Client: A methionine on one of the target's helices has several binder side chains gathered around it. What else makes up this site? The target is a VRR-NUC domain-containing protein from Burkholderia, and the design is a 68-residue minibinder.

Target: MTGPYSPGSSTGGSSTGGQTTQVGLSASKLSPKDRKVLCHTFCECRRIGVATKAGTIQRQRCVEMRLGLPNEVSKMQTGVPTEYRPEQPYDMTTNPPQPIMDYDDPLEPNSGIRQWIKDVWPSKGRKYEKGDVRRPDVVIVNDPSKPPEQSNIKTVVEMKFPGDRYGPDHVNSNLEVTHLGRCAAH

Starting design: MGDRNYSREEYVAFLQELIDQMKSETIKEQVRRFKALAKTLPLDEKDQKHLRRILRIAEVLIEFERMA

Predicted structure:
């Protein structure tokens, strides 16, 4: 089932406008460079796995690995990752939301979120609830030498592969992000 | 590709072997850039951790290409 897309004009069902204004932007609101990078990654990863939840996890891991490799090369070459930050967790209980970084490396996403919650939540004076930590598929930053704090965020991107669930409730639950669900053929 | 330290020559050979197995030119180019770096790195423990991580990422990406 194709779902209720609001396609752009001329591209033929690939790389079209976003699903709703609440969930952010289509690929057309990405810069030409960012669109090229993310759409290439999307097209390579959409071919992986089956149309199940396990396949969705594999495709998300594909995106993480494909963007992570240049990050490792760049960190080794220059000490700084690229602008493309896959799987960056955010503490949604602060205003603005704050990125959750590695304890030792302020440019590396925290990879032990369960432990981070155990360490941090007692001091917040509130109960941990679903949605208090969010992890967008990709965060694009303006300055790669800085953490992805709000002032450094260029774009927050959620990738929607074929077989992912569509519907007003799921689209609405992702309202803080730009969706990338269609790309031009290459 | 294990968890031990390798010589510079071994790392360069491993990276070339992985490049030869990859299909994606963009990923190949990233691994080629890293292979060039490996030829000049001091290969301290921090460098070796990065090298091993890149080898693991490359192996995962080759596996994904086989699935596609």
């Amino acid at each position: 089932m194709t779902g209720p897309y609001s396609p752009g004009s001329s591209t033929g069902g690939s790389s079209t406008g976003g699903q709703t204004t609440q969930v952010g932007l289509s690929a057309s609101k990405l810069s030409p460079k960012d669109r090229k990078v993310l759409c290439h990654t999307f097209c390579e990863c959409r071919r992986i796995g089956v149309a199940t939840k396990a396949g969705t996890i594999q495709r998300q891991r594909c995106v993480e690995m494909r963007l992570g490799l240049p990050n490792e090369v760049s960190k080794m070459q220059t000490g700084v990752p690229t602008e493309y930050r896959p799987e960056q967790p955010y503490d949604m209980t602060t205003n603005p939301p704050q990125p959750i970084m590695d304890y030792d490396d302020p440019l590396e996403p925290n990879s032990g979120i369960r432990q981070w919650i155990k360490d941090v939540w007692p001091s917040k004076g509130r109960k941990y609830e679903k949605g208090d930590v969010r992890r967008p598929d990709v965060v694009i930053v303006n300055d790669p030498s800085k953490p992805p704090e709000q002032s450094n965020i260029k774009t927050v991107v959620e990738m929607k592969f074929p077989g992912d669930r569509y519907g007003p409730d799921h689209v609405n639950s992702n309202l803080e992000v730009t969706h990338l669900g269609r790309c031009a053929a290459h | 590709m294990g968890d031990r330290n390798y010589s510079r020559e071994e790392y360069v050979a491993f990276l070339q072997e992985l490049i030869d197995q990859m299909k994606s030119e963009t990923i190949k180019e990233q691994v080629r850039r890293f292979k060039a770096l490996a030829k000049t790195l001091p290969l301290d423990e921090k460098d070796q951790k990065h090298l091993r991580r890149i080898l693991r990422i490359a192996e995962v990406l080759i596996e994904f290409e086989r699935m596609a």

Consultant: That is Met76, which ends a hydrophobic strip running through the target's Met65, Leu69 and Val73, flanked by Arg66 and Glu72. The binder covers it with helices 2 and 3. Every structure here, and every gain, loss or tie, is a computed estimate rather than a measurement.

Client: The first trial is A68D, at the binder's tail, where alanine rests on target Arg47. Does the binder become less sticky?

Consultant: No, it is predicted to be about equally sticky. Aspartate forms a salt bridge with that arginine, but water may compete for a charge pair at the chain's end. The starting design remains our baseline.

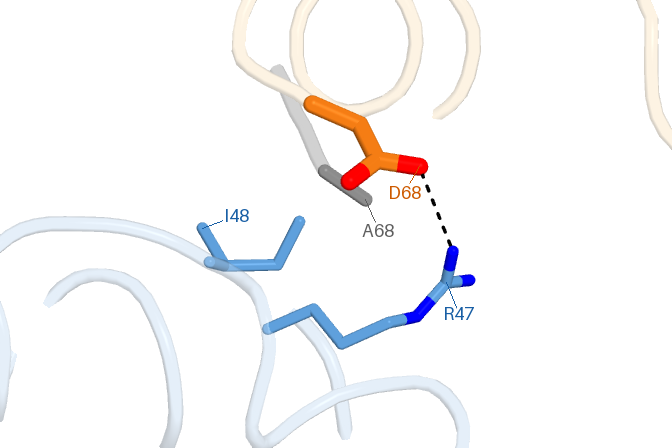
A68D beside target Arg47 and Ile48, with the old side chain gray, the new one orange and target residues blue. Dashes in these pictures mark polar contacts in a single prediction; the text goes by what most predictions agree on, which may be fewer bonds.

Client: Consider T26E, in helix 2, where threonine hydrogen-bonds to target His40. Does it raise, lower or preserve binding?

Consultant: It raises predicted binding and joins the baseline. Glutamate keeps the hydrogen bond, lies against His40 and forms a salt bridge with target Arg66. Its reach and charge probably let it serve both partners.

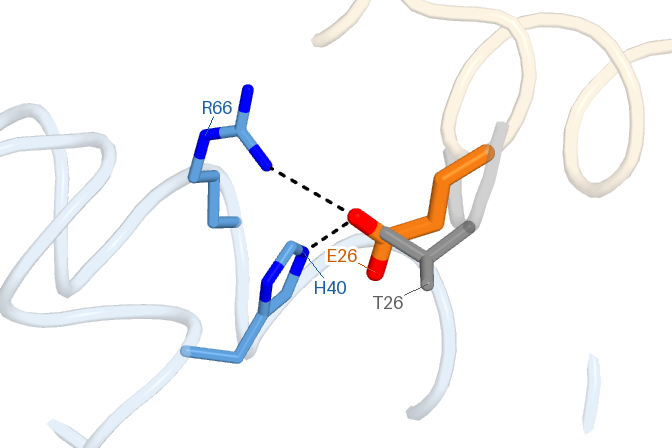
T26E with target His40 and Arg66.

Client: Binder Asp47, in helix 3, only grazes target Met76. Will the target be bound less tightly after D47R?

Consultant: No, far more tightly in the prediction, so D47R is carried forward. Arginine lies along Met76 and hydrogen-bonds to its backbone, apparently spanning a gap that aspartate cannot.

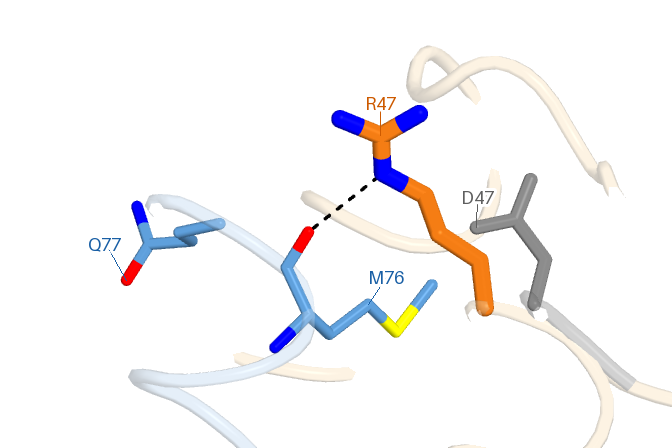
D47R with target Met76 and Gln77.

Client: Ile54, in helix 3, sits against target Leu69, Glu72 and Val73. Which direction does binding move with I54P?

Consultant: Downward, as modelled. Proline keeps only Glu72, and binder Arg47 loses its hold on Met76. Lacking a backbone amide hydrogen, proline probably disturbs the helix as well as uncovering the strip.

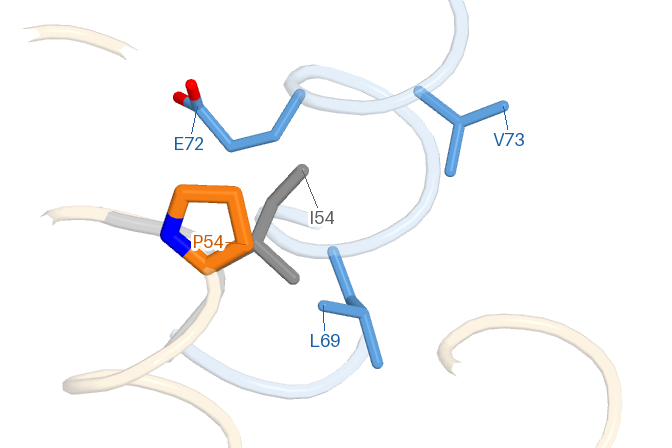
I54P with target Leu69, Glu72 and Val73.

Client: Phe34, in helix 2, touches target Val73 and Met76. Is the interaction likely to be reinforced by F34Y?

Consultant: No, it is expected to stay much as it is. Tyrosine keeps Val73 and trades Met76 for Leu69, perhaps an even exchange. The baseline stands.

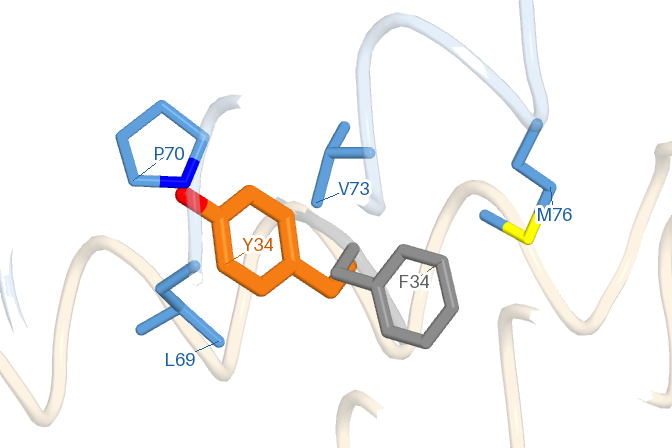
F34Y with target Leu69, Pro70, Val73 and Met76.

Client: I54K puts a charge where isoleucine meets target Leu69, Glu72 and Val73. Is it correct to say this variant outperforms the baseline?

Consultant: No, it is predicted to underperform by a wide margin. Lysine forms a salt bridge with Glu72 but gives up Leu69 and Val73. The charge pair probably cannot repay the lost hydrophobic packing.

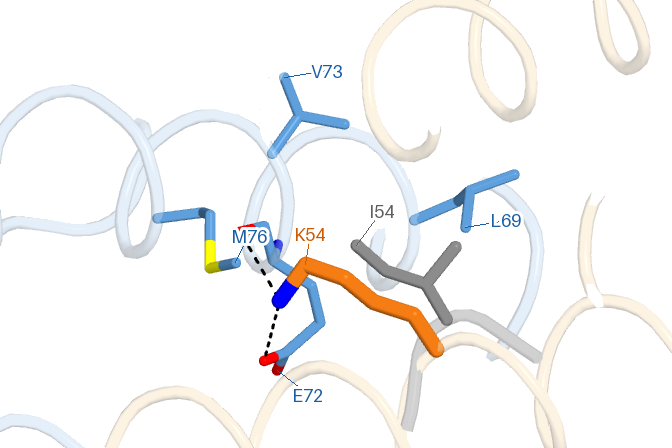
I54K with target Leu69, Glu72, Val73 and Met76.

Client: Binder Glu26 links target His40 and Arg66. With E26Y, does the binder become less sticky?

Consultant: Yes, far less sticky by prediction. Tyrosine still leans on His40, but both the hydrogen bond and the salt bridge disappear, suggesting that polar pairing matters more here than bulk.

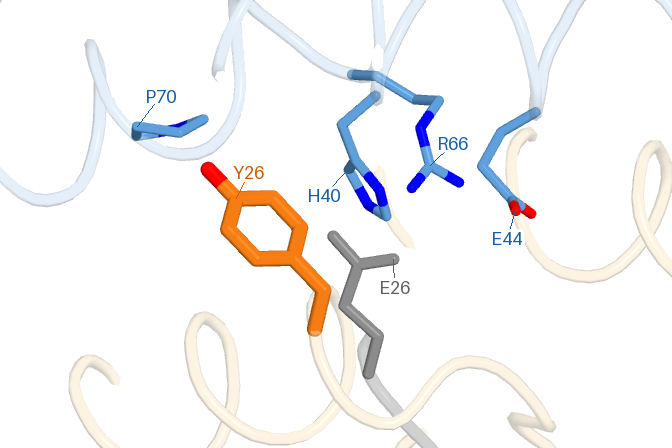
E26Y with target His40, Glu44, Arg66 and Pro70.

Client: Consider I27E, next door in helix 2, where isoleucine rests against target Arg66. Does it raise, lower or preserve binding?

Consultant: It sharply lowers computed binding. Glu27 touches target Leu69 and pairs with Arg66, while binder Glu26 loses its own bridge to that arginine. The new acid seems merely to displace its neighbor while bringing charge against the hydrophobic strip.

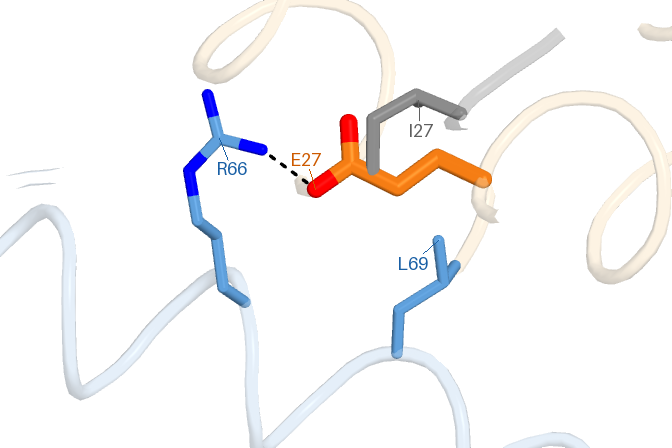
I27E with target Arg66 and Leu69.

Client: Ile57, in helix 3, covers target Met65 and Leu69. Will the target be bound less tightly after I57L?

Consultant: Yes, far less tightly, the model predicts. Leucine touches the same residues, so its contacts do not explain the drop. Binder Arg47 loses its hydrogen bond to Met76, which may mean the different branching shifts how the helix sits.

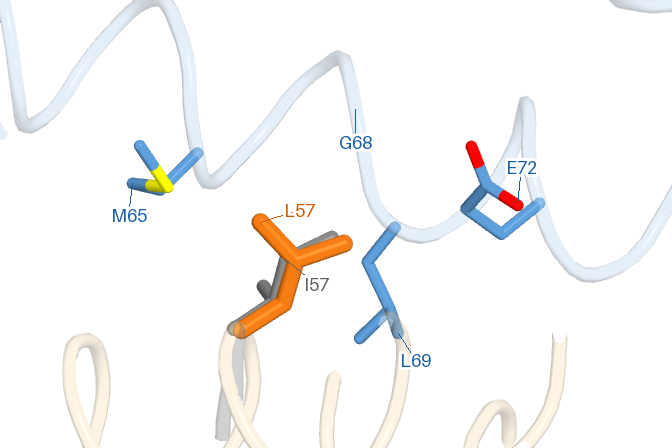
I57L with target Met65, Gly68, Leu69 and Glu72.

Client: Binder Arg47 lies along target Met76 and bonds to its backbone. Which direction does binding move with R47T?

Consultant: Downward in the prediction. Threonine hardly reaches Met76, much like the original aspartate, which suggests that removing the negative charge is not enough and length matters.

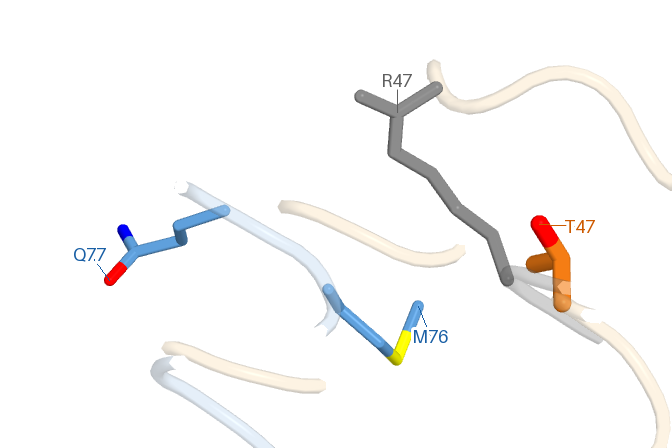
R47T with target Met76 and Gln77.

Client: Back at binder Ile57, over target Met65 and Leu69, is I57M likely to reinforce the interaction?

Consultant: No, it is expected to undermine it. Methionine keeps both partners and adds target Gly68 and Glu72, while binder Gln30 loses Leu69. Taken with leucine, this suggests isoleucine's shape, branched near the backbone, counts for more than extra contacts.

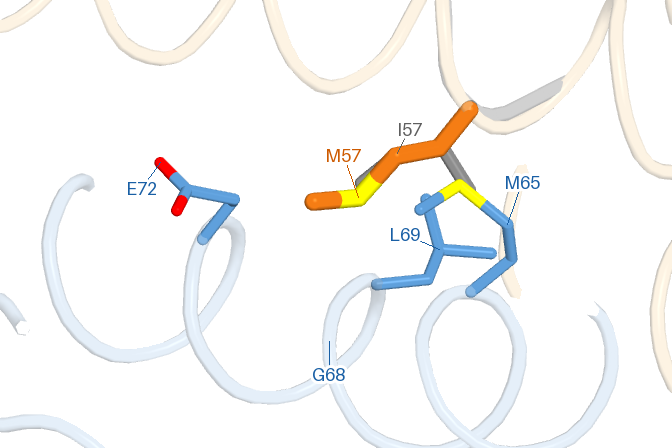
I57M with target Met65, Gly68, Leu69 and Glu72.

Client: In this baseline, binder Ala68 just brushes target Arg47. Is it correct that A68Q outperforms it?

Consultant: No, predicted performance is on par, and alanine stays. Glutamine settles against target Arg47 and Ile48, but the tail may be too mobile to profit.

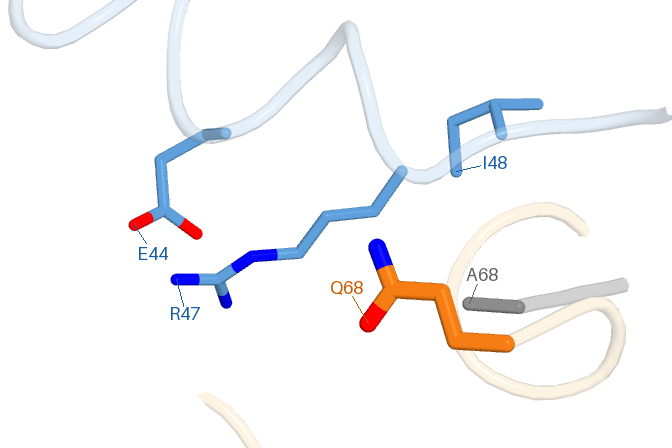
A68Q with target Glu44, Arg47 and Ile48.

Client: F34A removes the binder's ring from target Val73 and Met76. Does the binder become less sticky?

Consultant: No, it is predicted to become stickier, and the substitution enters the baseline. Alanine scarcely reaches either residue, but binder Ile27, Gln30 and Leu37 gain contact with target Leu69, Pro70 and Met76, respectively. Although binder Leu41 and Val60 each lose a partner, removing the ring may let helix 2 settle better than either aromatic residue allows.

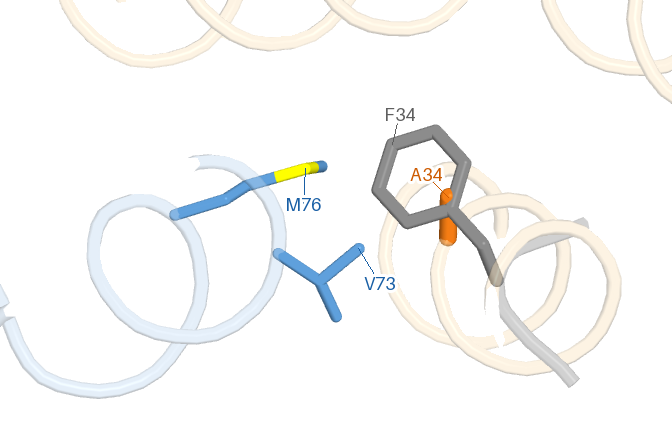
F34A with target Val73 and Met76.

Client: Consider R53M, in helix 3, where arginine forms salt bridges with target Glu72 and Glu108. Does it raise, lower or preserve binding?

Consultant: It roughly preserves modelled binding, leaving the baseline unchanged. Methionine still rests on Glu72 without either bridge, so those charge pairs probably contribute little overall.

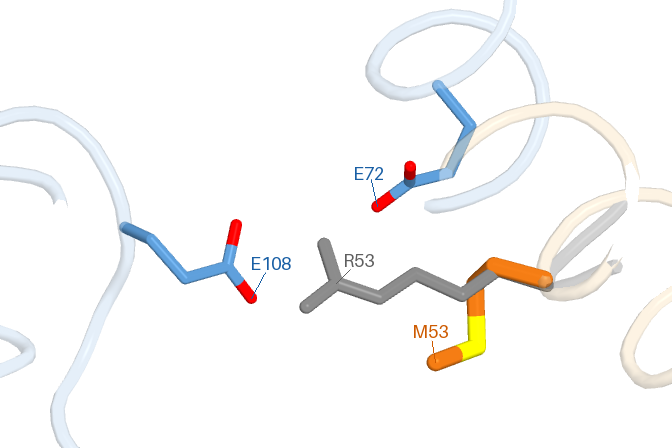
R53M with target Glu72 and Glu108.

Client: Leu37, in helix 2, touches target Met76 and Gln77. Will the target be bound less tightly after L37E?

Consultant: No, about equally tightly by prediction, so leucine stays. Glutamate keeps both contacts and hydrogen-bonds to Gln77, a gain perhaps offset by the cost of drawing its charge out of water.

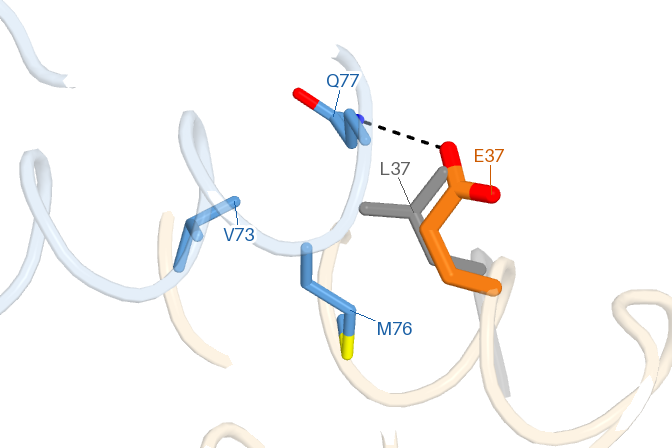
L37E with target Val73, Met76 and Gln77.

Client: Binder Ile54 still meets target Leu69, Glu72 and Val73. Which direction does binding move with I54Y?

Consultant: Computed binding stays essentially flat, and isoleucine is retained. Unlike proline and lysine, tyrosine keeps all those partners, suggesting this position tolerates bulk provided the strip stays covered.

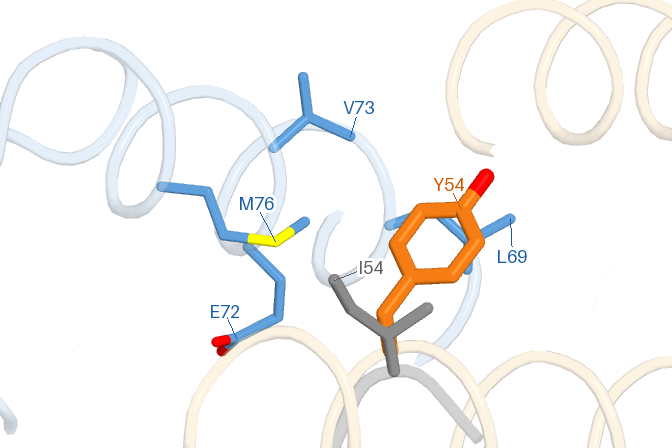
I54Y with target Leu69, Glu72, Val73 and Met76.

Client: Arg33, in helix 2, now only skims target Val73. Is the interaction likely to be reinforced by R33T?

Consultant: No, it is expected to remain about the same, and the baseline holds. Threonine sits against Val73, but the contact is probably too small to matter.

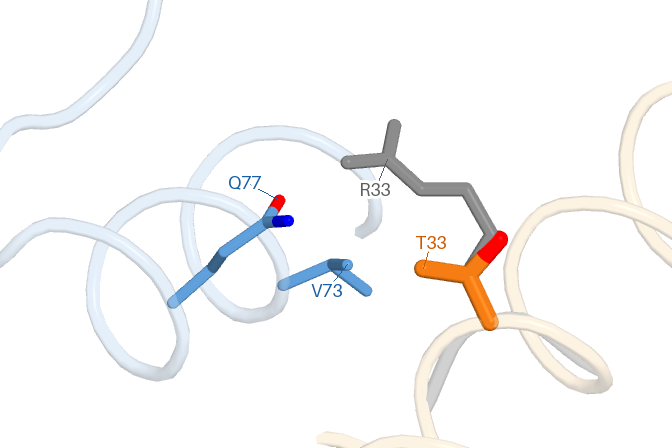
R33T with target Val73 and Gln77.

Client: Arg56, in helix 3, lies near another positive charge, target Arg61. Is it correct to say R56H outperforms the baseline?

Consultant: No, the two are predicted to be on par, so arginine stays. Histidine replaces the like-charge encounter with a hydrogen bond to Arg61. Water may already screen most of the repulsion.

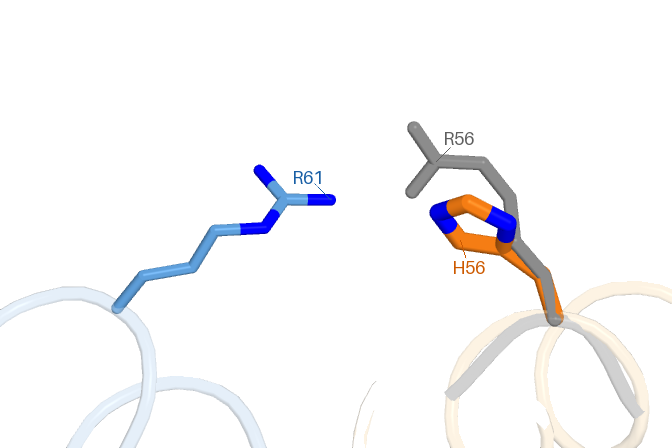
R56H with target Arg61.

Client: Which design comes out best overall?

Consultant: The one carrying T26E, D47R and F34A. Its predicted binding is far better than the starting design's, and its interface is modelled with confidence.

Final design: MGDRNYSREEYVAFLQELIDQMKSEEIKEQVRRAKALAKTLPLDEKRQKHLRRILRIAEVLIEFERMA

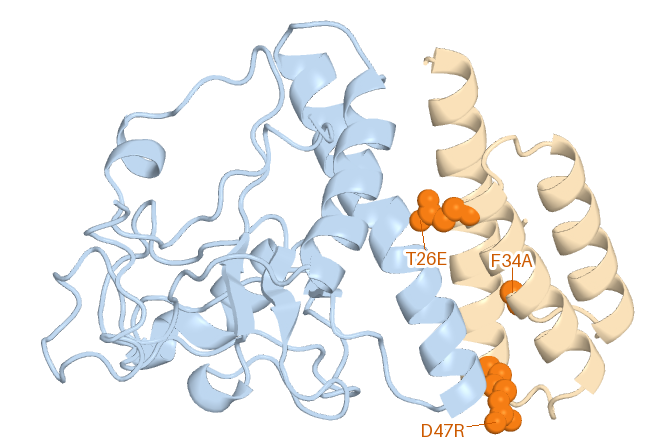
The whole final complex, with the target pale blue, the binder pale orange and side chains that differ from the start as orange spheres.

Client: So what does this target want from a binder?

Consultant: The predictions favor well-fitted hydrophobic cover for target Met65, Leu69 and Val73: isoleucine at binder position 57, and isoleucine or tyrosine at 54. Binder Ile27 adds to that cover. Binder Leu51, Val60, Leu61 and Phe64 extend the packing, though no trial tests them.

Around this core, they favor glutamate at 26 for target His40 and Arg66, arginine at 47 to reach target Met76 and its backbone, and a small alanine at 34. Binder positions 33, 37, 53, 56 and 68 tolerate the substitutions tried without benefiting. The predictions argue against proline or lysine at 54, leucine or methionine at 57, tyrosine at 26, a competing acid at 27 and a short side chain at 47.